Q: The target is an RxLR effector protein from Phytophthora parasitica: MFFKANIDKHCGDSTYKWWNLVGLNKLVPAKKDLTYEEITAVLKNIQSTEEFRVYKHFAADFDEHMINMFGSSYNRPEVFFDKNATPLEKMARAQIWAKTNREDHHVKEFLGLLRPRGQELSKNELAKDPFYQHYLKVMKQKAGG

The starting minibinder is: MKKNPNLTFEEKMELLSLGYKAYRIAKKVKSKKQKEILIRVIRKLLNEVEGPDDYFDYLIKNA

Every structure and binding effect discussed here is a computational prediction, not a measurement.

The first variant makes binder replacements M1G and Q34F. Loop residue M1 has no steady target contact, while Q34, in helix 2, hydrogen-bonds to target E50 and rests against V54. For binding, is this an upgrade or a downgrade?

A: A predicted downgrade, with no reliable placement on the target. Phenylalanine cannot make glutamine's hydrogen bond, which may contribute.

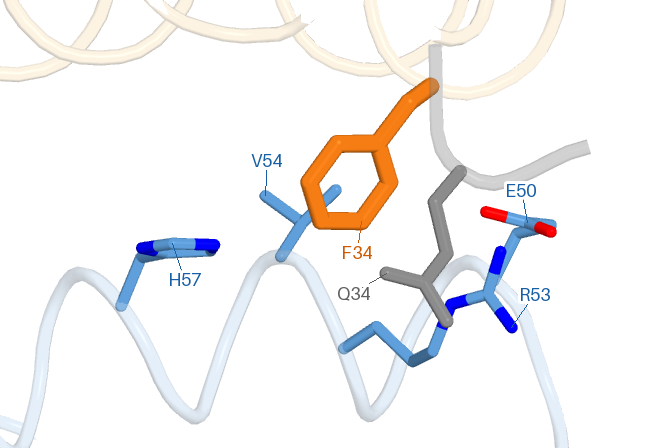
Q34F near target E50, R53, V54 and H57, with the old side chain gray, the new one orange and target residues blue. The close-ups each come from a single predicted structure, whose polar contacts are dashed; the discussion ignores those that don't recur across predictions.

Q: Evaluate L45Q with E48A, at helix 2 positions lacking steady target contacts: better binder, worse binder, or equivalent?

A: A worse binder in the prediction, and its docking is uncertain. The contacts do not explain the loss.

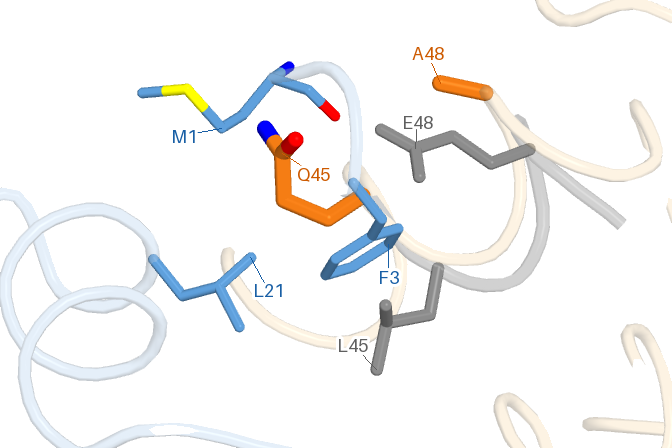
L45Q and E48A, overlaid on the earlier pose, near target M1, F3 and L21.

Q: In helix 1, E14 lies against target G12, and A22 grazes target W18 and F58. Is E14A with A22L worth pursuing?

A: No, it is expected to bind worse, and no dependable arrangement emerges. Leucine might crowd the aromatic rings, or alanine might give up useful contact.

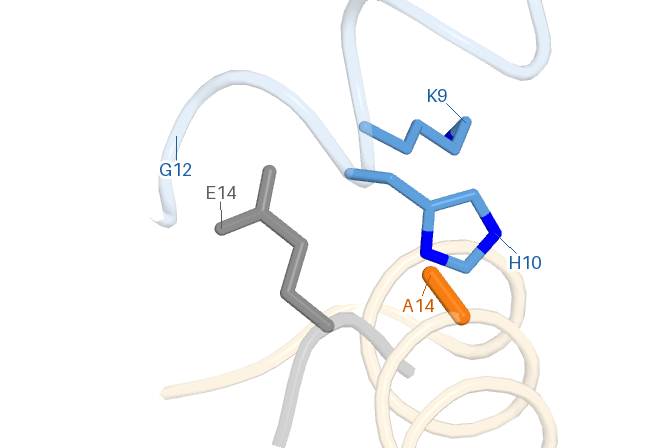
E14A beside target K9, H10 and G12.

Q: L15 in helix 1 has no steady partner, and loop residue V29 touches target H57. Does L15V with V29S raise, lower or preserve binding?

A: It lowers predicted binding, leaving the new contacts unclear. Small, polar serine may cover the histidine ring less well than valine.

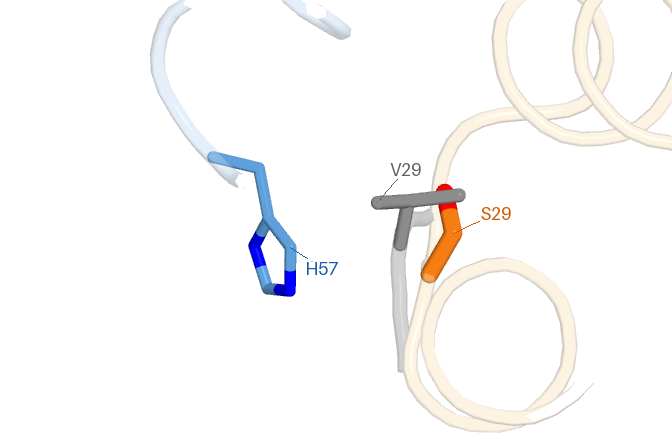
V29S beside target H57.

Q: In helix 2, I37 nestles among target V22, E50, E51 and V54, while L38 meets target V54 and F58. Is I37N with L38M an upgrade or a downgrade?

A: A computed downgrade, without a trustworthy pose. Polar asparagine probably suits the space between two valines poorly, though methionine could share the blame.

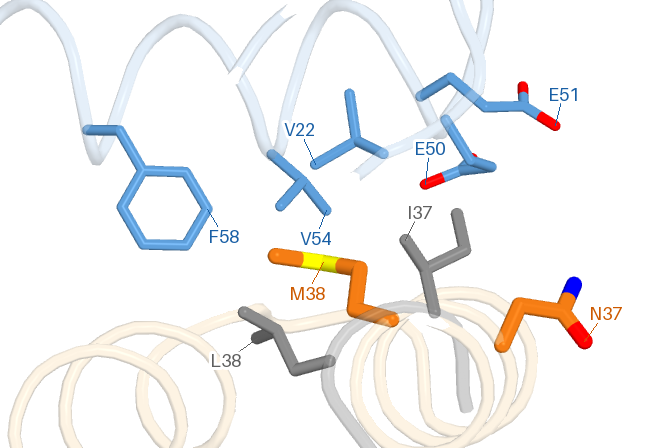
I37N and L38M, overlaid on the earlier pose, with target V22, E50, E51, V54 and F58.

Q: How does L15I with V41R compare? L15 has no steady contact, and V41, in helix 2, sits against target L21 and V22.

A: It is modelled as a worse binder, with no clear position on the target. Long, charged arginine seems a poor match for that nonpolar patch.

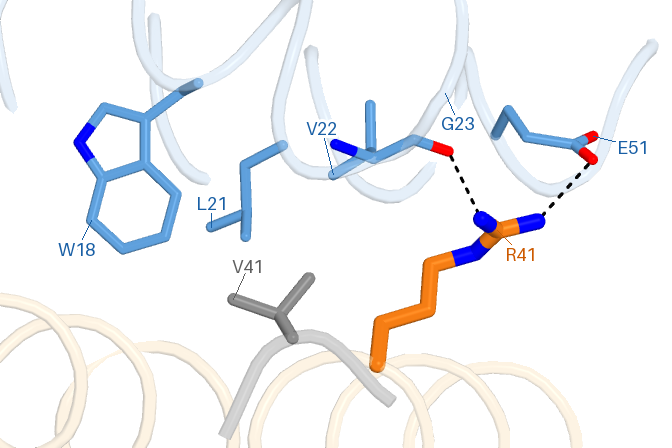
V41R among target W18, L21, V22, G23 and E51.

Q: Is A22V with I37R worth pursuing? A22 skims target W18 and F58, and I37 contacts target V22, E50, E51 and V54.

A: No, predicted binding is worse, and the geometry is unresolved. Arginine could in principle pair with the glutamates, but the valines may need a hydrophobic partner more.

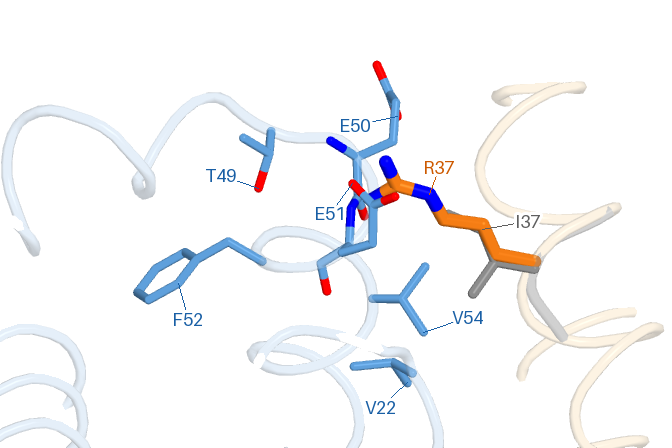
I37R, overlaid on the earlier pose, with target V22, T49, E50, E51, F52 and V54.

Q: I25 in helix 1 leans on target H57 and F58, and V41 on target L21 and V22. What does I25E with V41I do to binding?

A: It lowers computed binding and gives no reliable pose. A charge beside the phenylalanine may be costly, as may extra bulk at binder position 41. The start remains the running best.

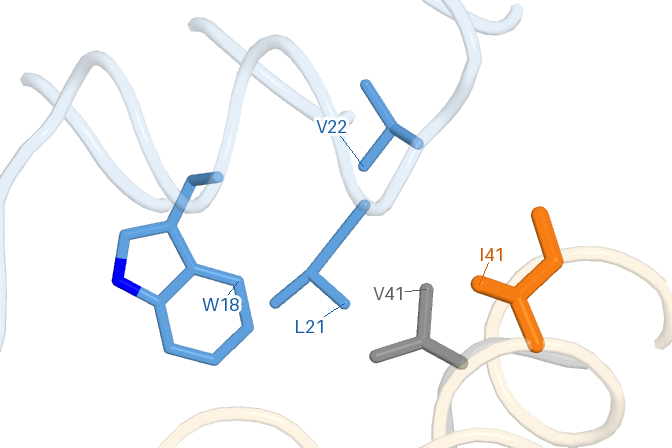
V41I, overlaid on the earlier pose, against target W18, L21 and V22.

Q: Next come K21D and E50K. Binder K21, in helix 1, forms a salt bridge with target D13 and touches W18; the binder's own E50, in a loop, has no steady contact. Upgrade or downgrade?

A: A large predicted upgrade, making this the running best. Binder D21 still touches target W18 and forms a salt bridge with K4, despite lying near the like-charged D13. Binder L18 gains contact with target K17, while binder K50 has no steady partner. The new pairing may help, but neither replacement is tested alone.

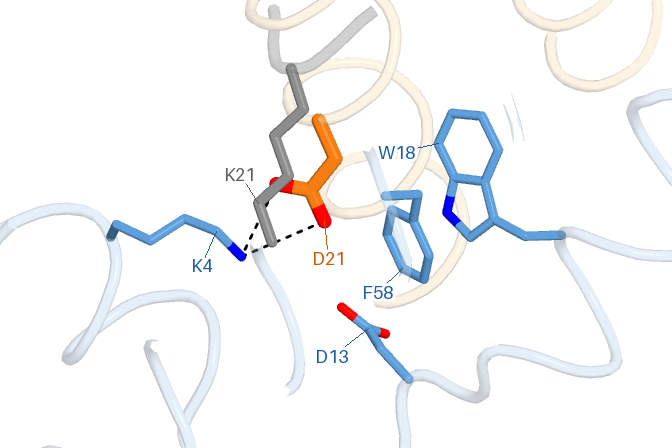
K21D with target K4, D13, W18 and F58.

Q: On that background, evaluate E10Y with V41F. E10 in helix 1 only brushes target H10, while V41 fits against target W18, L21 and V22.

A: A far worse binder by prediction, with no credible docking. Phenylalanine may be too large for valine's niche, although the tyrosine's effect cannot be separated.

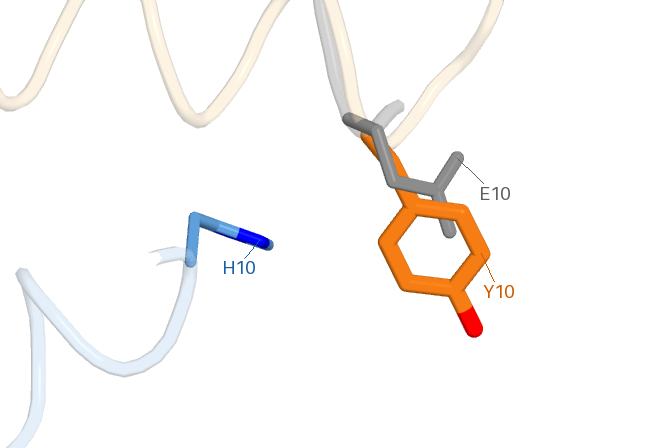
E10Y, overlaid on the earlier pose, beside target H10.

Q: In helix 2, R40 grazes target V22 and E51, and K44 touches target L21 and hydrogen-bonds to its backbone. Is R40I with K44L worth pursuing?

A: No, it is expected to bind far worse, and its contacts cannot be assigned. Leucine's side chain cannot donate that hydrogen bond, a plausible part of the loss.

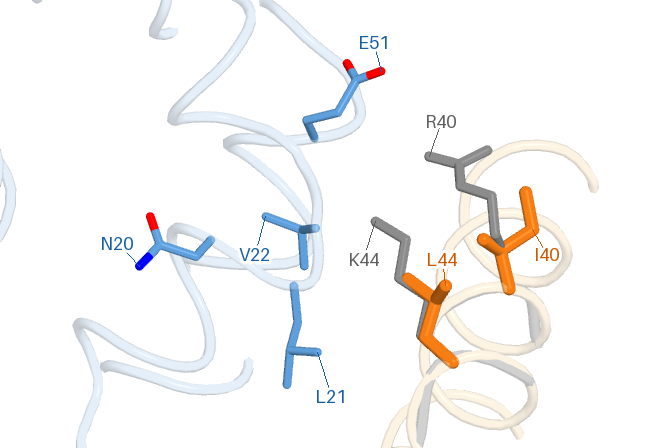
K44L and R40I, overlaid on the earlier pose, near target N20, L21, V22 and E51.

Q: Binder E14 now sits near the like-charged target D13, and L59 in helix 3 has no steady contact. Does E14F with L59F raise, lower or preserve binding?

A: It sharply lowers predicted binding, and placement is uncertain. Removing the like charge is apparently not enough: phenylalanine may suit this polar spot poorly, or L59F may disturb the binder's fold.

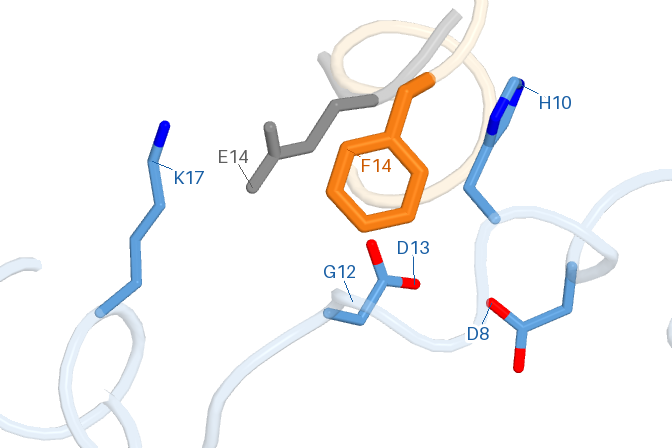
E14F, overlaid on the earlier pose, with target D8, H10, G12, D13 and K17.

Q: K28 in helix 1 has no steady partner, while Q34 hydrogen-bonds to target E50 and touches V54. Is K28R with Q34N an upgrade or a downgrade?

A: A large computed downgrade, lacking a dependable pose. Asparagine keeps the amide but is one carbon shorter, so it may fall short of those partners.

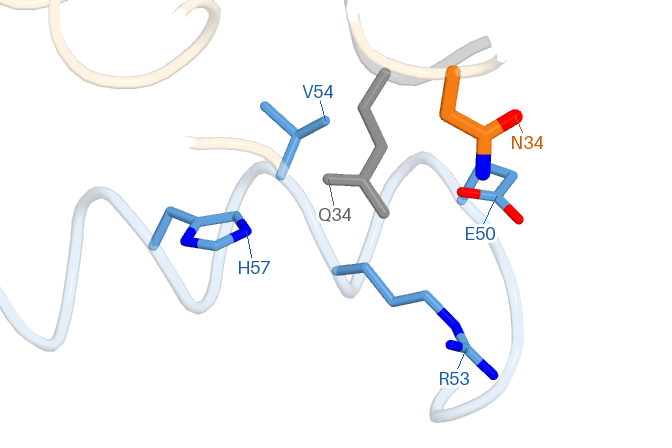
Q34N, overlaid on the earlier pose, near target E50, R53, V54 and H57.

Q: Evaluate E14H with L38A. E14 lies close to the negative target D13, and L38 rests on target V54.

A: A better binder in the prediction, and the new running best. Binder H14 lies against target D13 and hydrogen-bonds to it. Binder A38 has no steady contact, and A22 shifts from target W18 to F58. Exchanging repulsion for a hydrogen bond is a likely benefit, though the smaller alanine may also help the helices settle.

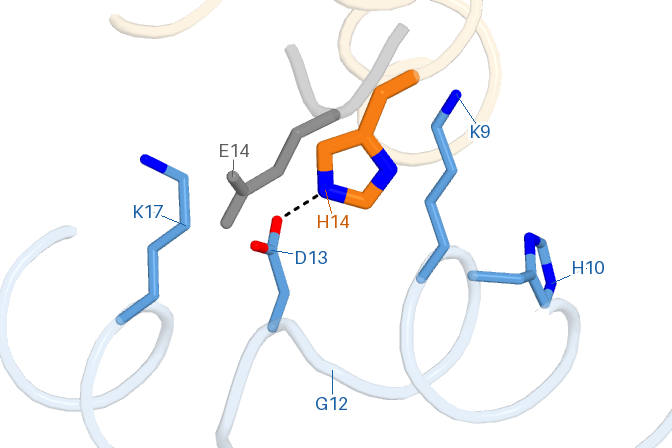
E14H with target K9, H10, G12, D13 and K17.

Q: Binder D21 touches target W18, and binder L45 now meets target L21. Is D21E with L45Y worth pursuing?

A: No, modelled binding is far worse, with no convincing arrangement. Both replacements add size, and either could overfill a close fit.

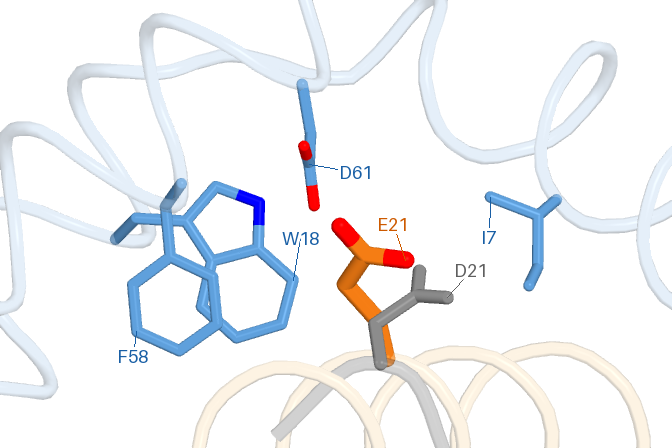
D21E near target I7, W18, F58 and D61.

Q: H14 hydrogen-bonds to target D13, while S17, also in helix 1, has no steady contact. What does H14E with S17E do to binding?

A: It greatly lowers predicted binding, leaving the pose in doubt. The glutamates probably sacrifice the hydrogen bond and bring repulsion near target D13.

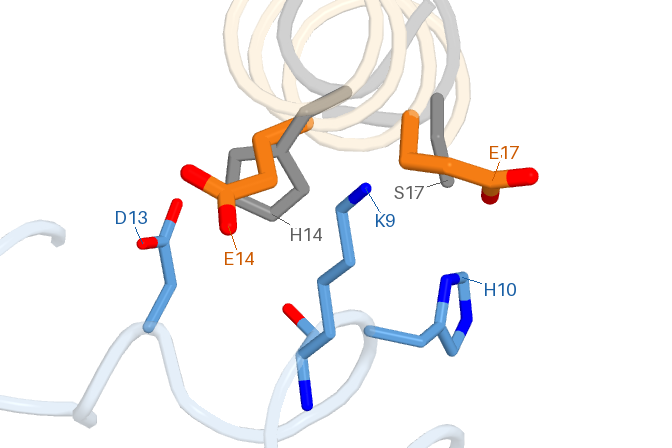
H14E and S17E, overlaid on the earlier pose, near target K9, H10 and D13.

Q: R40 lightly touches target V22 and E51, and binder E48 now forms a salt bridge with target K17. Is R40M with E48L an upgrade or a downgrade?

A: A large predicted downgrade. Binder M40 rests on target V22, but L48 has no steady partner, and binder L18 loses contact with target K17. Losing both links to that lysine plausibly outweighs methionine's contact.

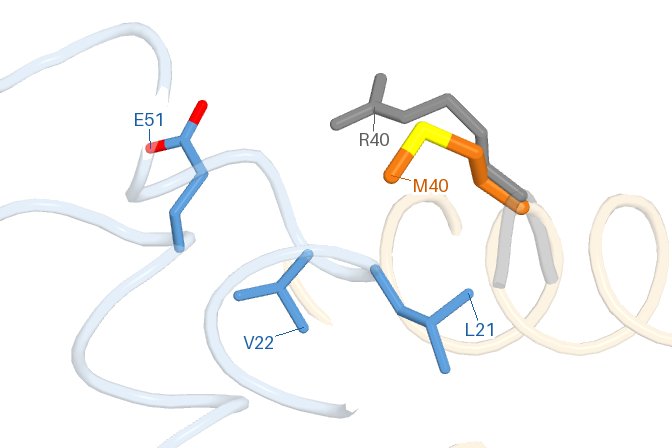
R40M beside target L21, V22 and E51.

Q: Evaluate K28R with I37F. K28 now forms a salt bridge with target D61, and I37 sits among target V22, E50, E51 and V54.

A: A worse binder as computed, and it docks differently. Binder R28 forms salt bridges with target E50 and E51, while F37 meets target L21. The ring may not fit isoleucine's site, though arginine could also encourage the move.

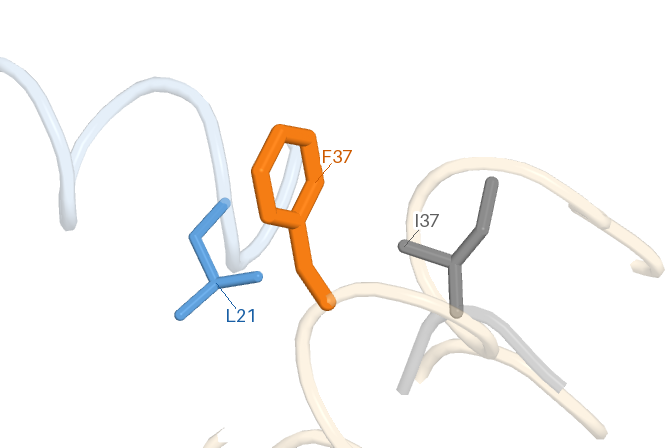
I37F beside target L21, with the old binder overlaid on the new pose.

Q: R24 in helix 1 forms a salt bridge with target D61, and Q34 hydrogen-bonds to target E50 and touches V54. Is R24K with Q34E worth pursuing?

A: Not for binding, which is predicted to be about the same, so the running best stays. Binder K24 has no steady contact, and E34 loses the hydrogen bond but lies against target E50, R53 and V54. Binder A22 and L45 gain contact with target W18, while H14 no longer presses against target D13. Gains and losses may roughly cancel.

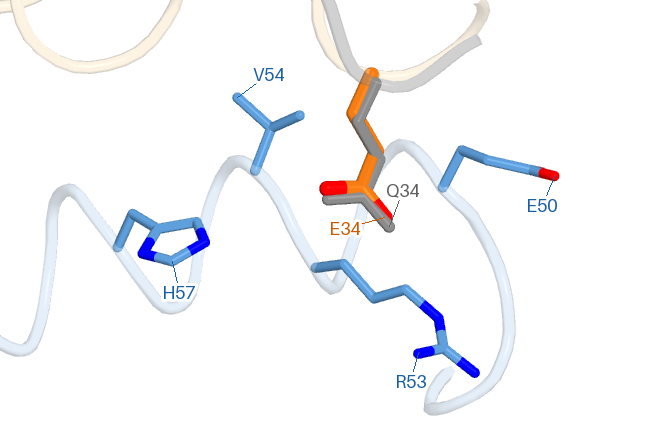
Q34E with target E50, R53, V54 and H57.

Q: Which design is best overall?

A: The one carrying E14H, K21D, L38A and E50K. Its interface is modelled with confidence, and it is predicted to bind far better than the start.

Its sequence is: MKKNPNLTFEEKMHLLSLGYDAYRIAKKVKSKKQKEIAIRVIRKLLNEVKGPDDYFDYLIKNA

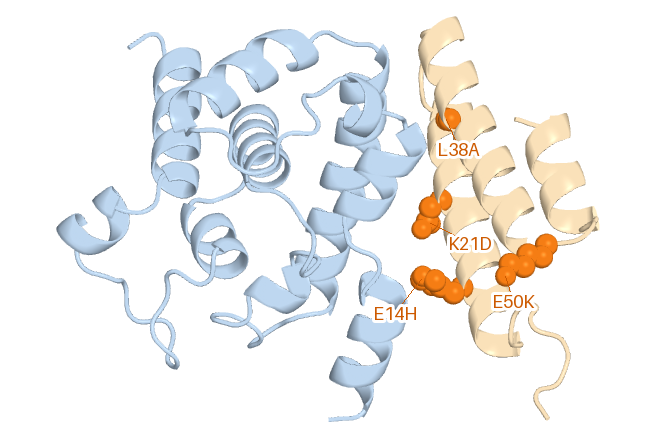
The whole final complex, with the target pale blue, the binder pale orange and side chains that differ from the start as orange spheres.

Q: What does this target want from a binder?

A: The predictions favor a hydrophobic center built from moderately sized side chains. In helix 1, binder L18 covers target W18, while A22 and I25 meet target F58. In helix 2, binder I37 lies between target V22 and V54, and V41 and L45 cover target L21.

Around that center, they favor matched polar groups: histidine at binder position 14 for target D13, lysine at 44 for the backbone of target L21, glutamate at 48 for target K17, and positive side chains at 24 and 28 for target D61. Aspartate is favored at binder position 21, against target W18, although its salt bridge to target K4 is absent from the final model.

There is some latitude. Binder position 34 appears to accept glutamine or the similarly sized glutamate, position 38 can be small, and the salt bridge from position 24 may be dispensable when other contacts compensate.

The predictions disfavor variants with polar or charged residues at binder positions 25, 37 or 41, aromatic rings at 14, 34, 37, 41 or 45, glutamate at 14, or leucine at 44 or 48. Because the replacements come in pairs, each preference at a single position remains an inference.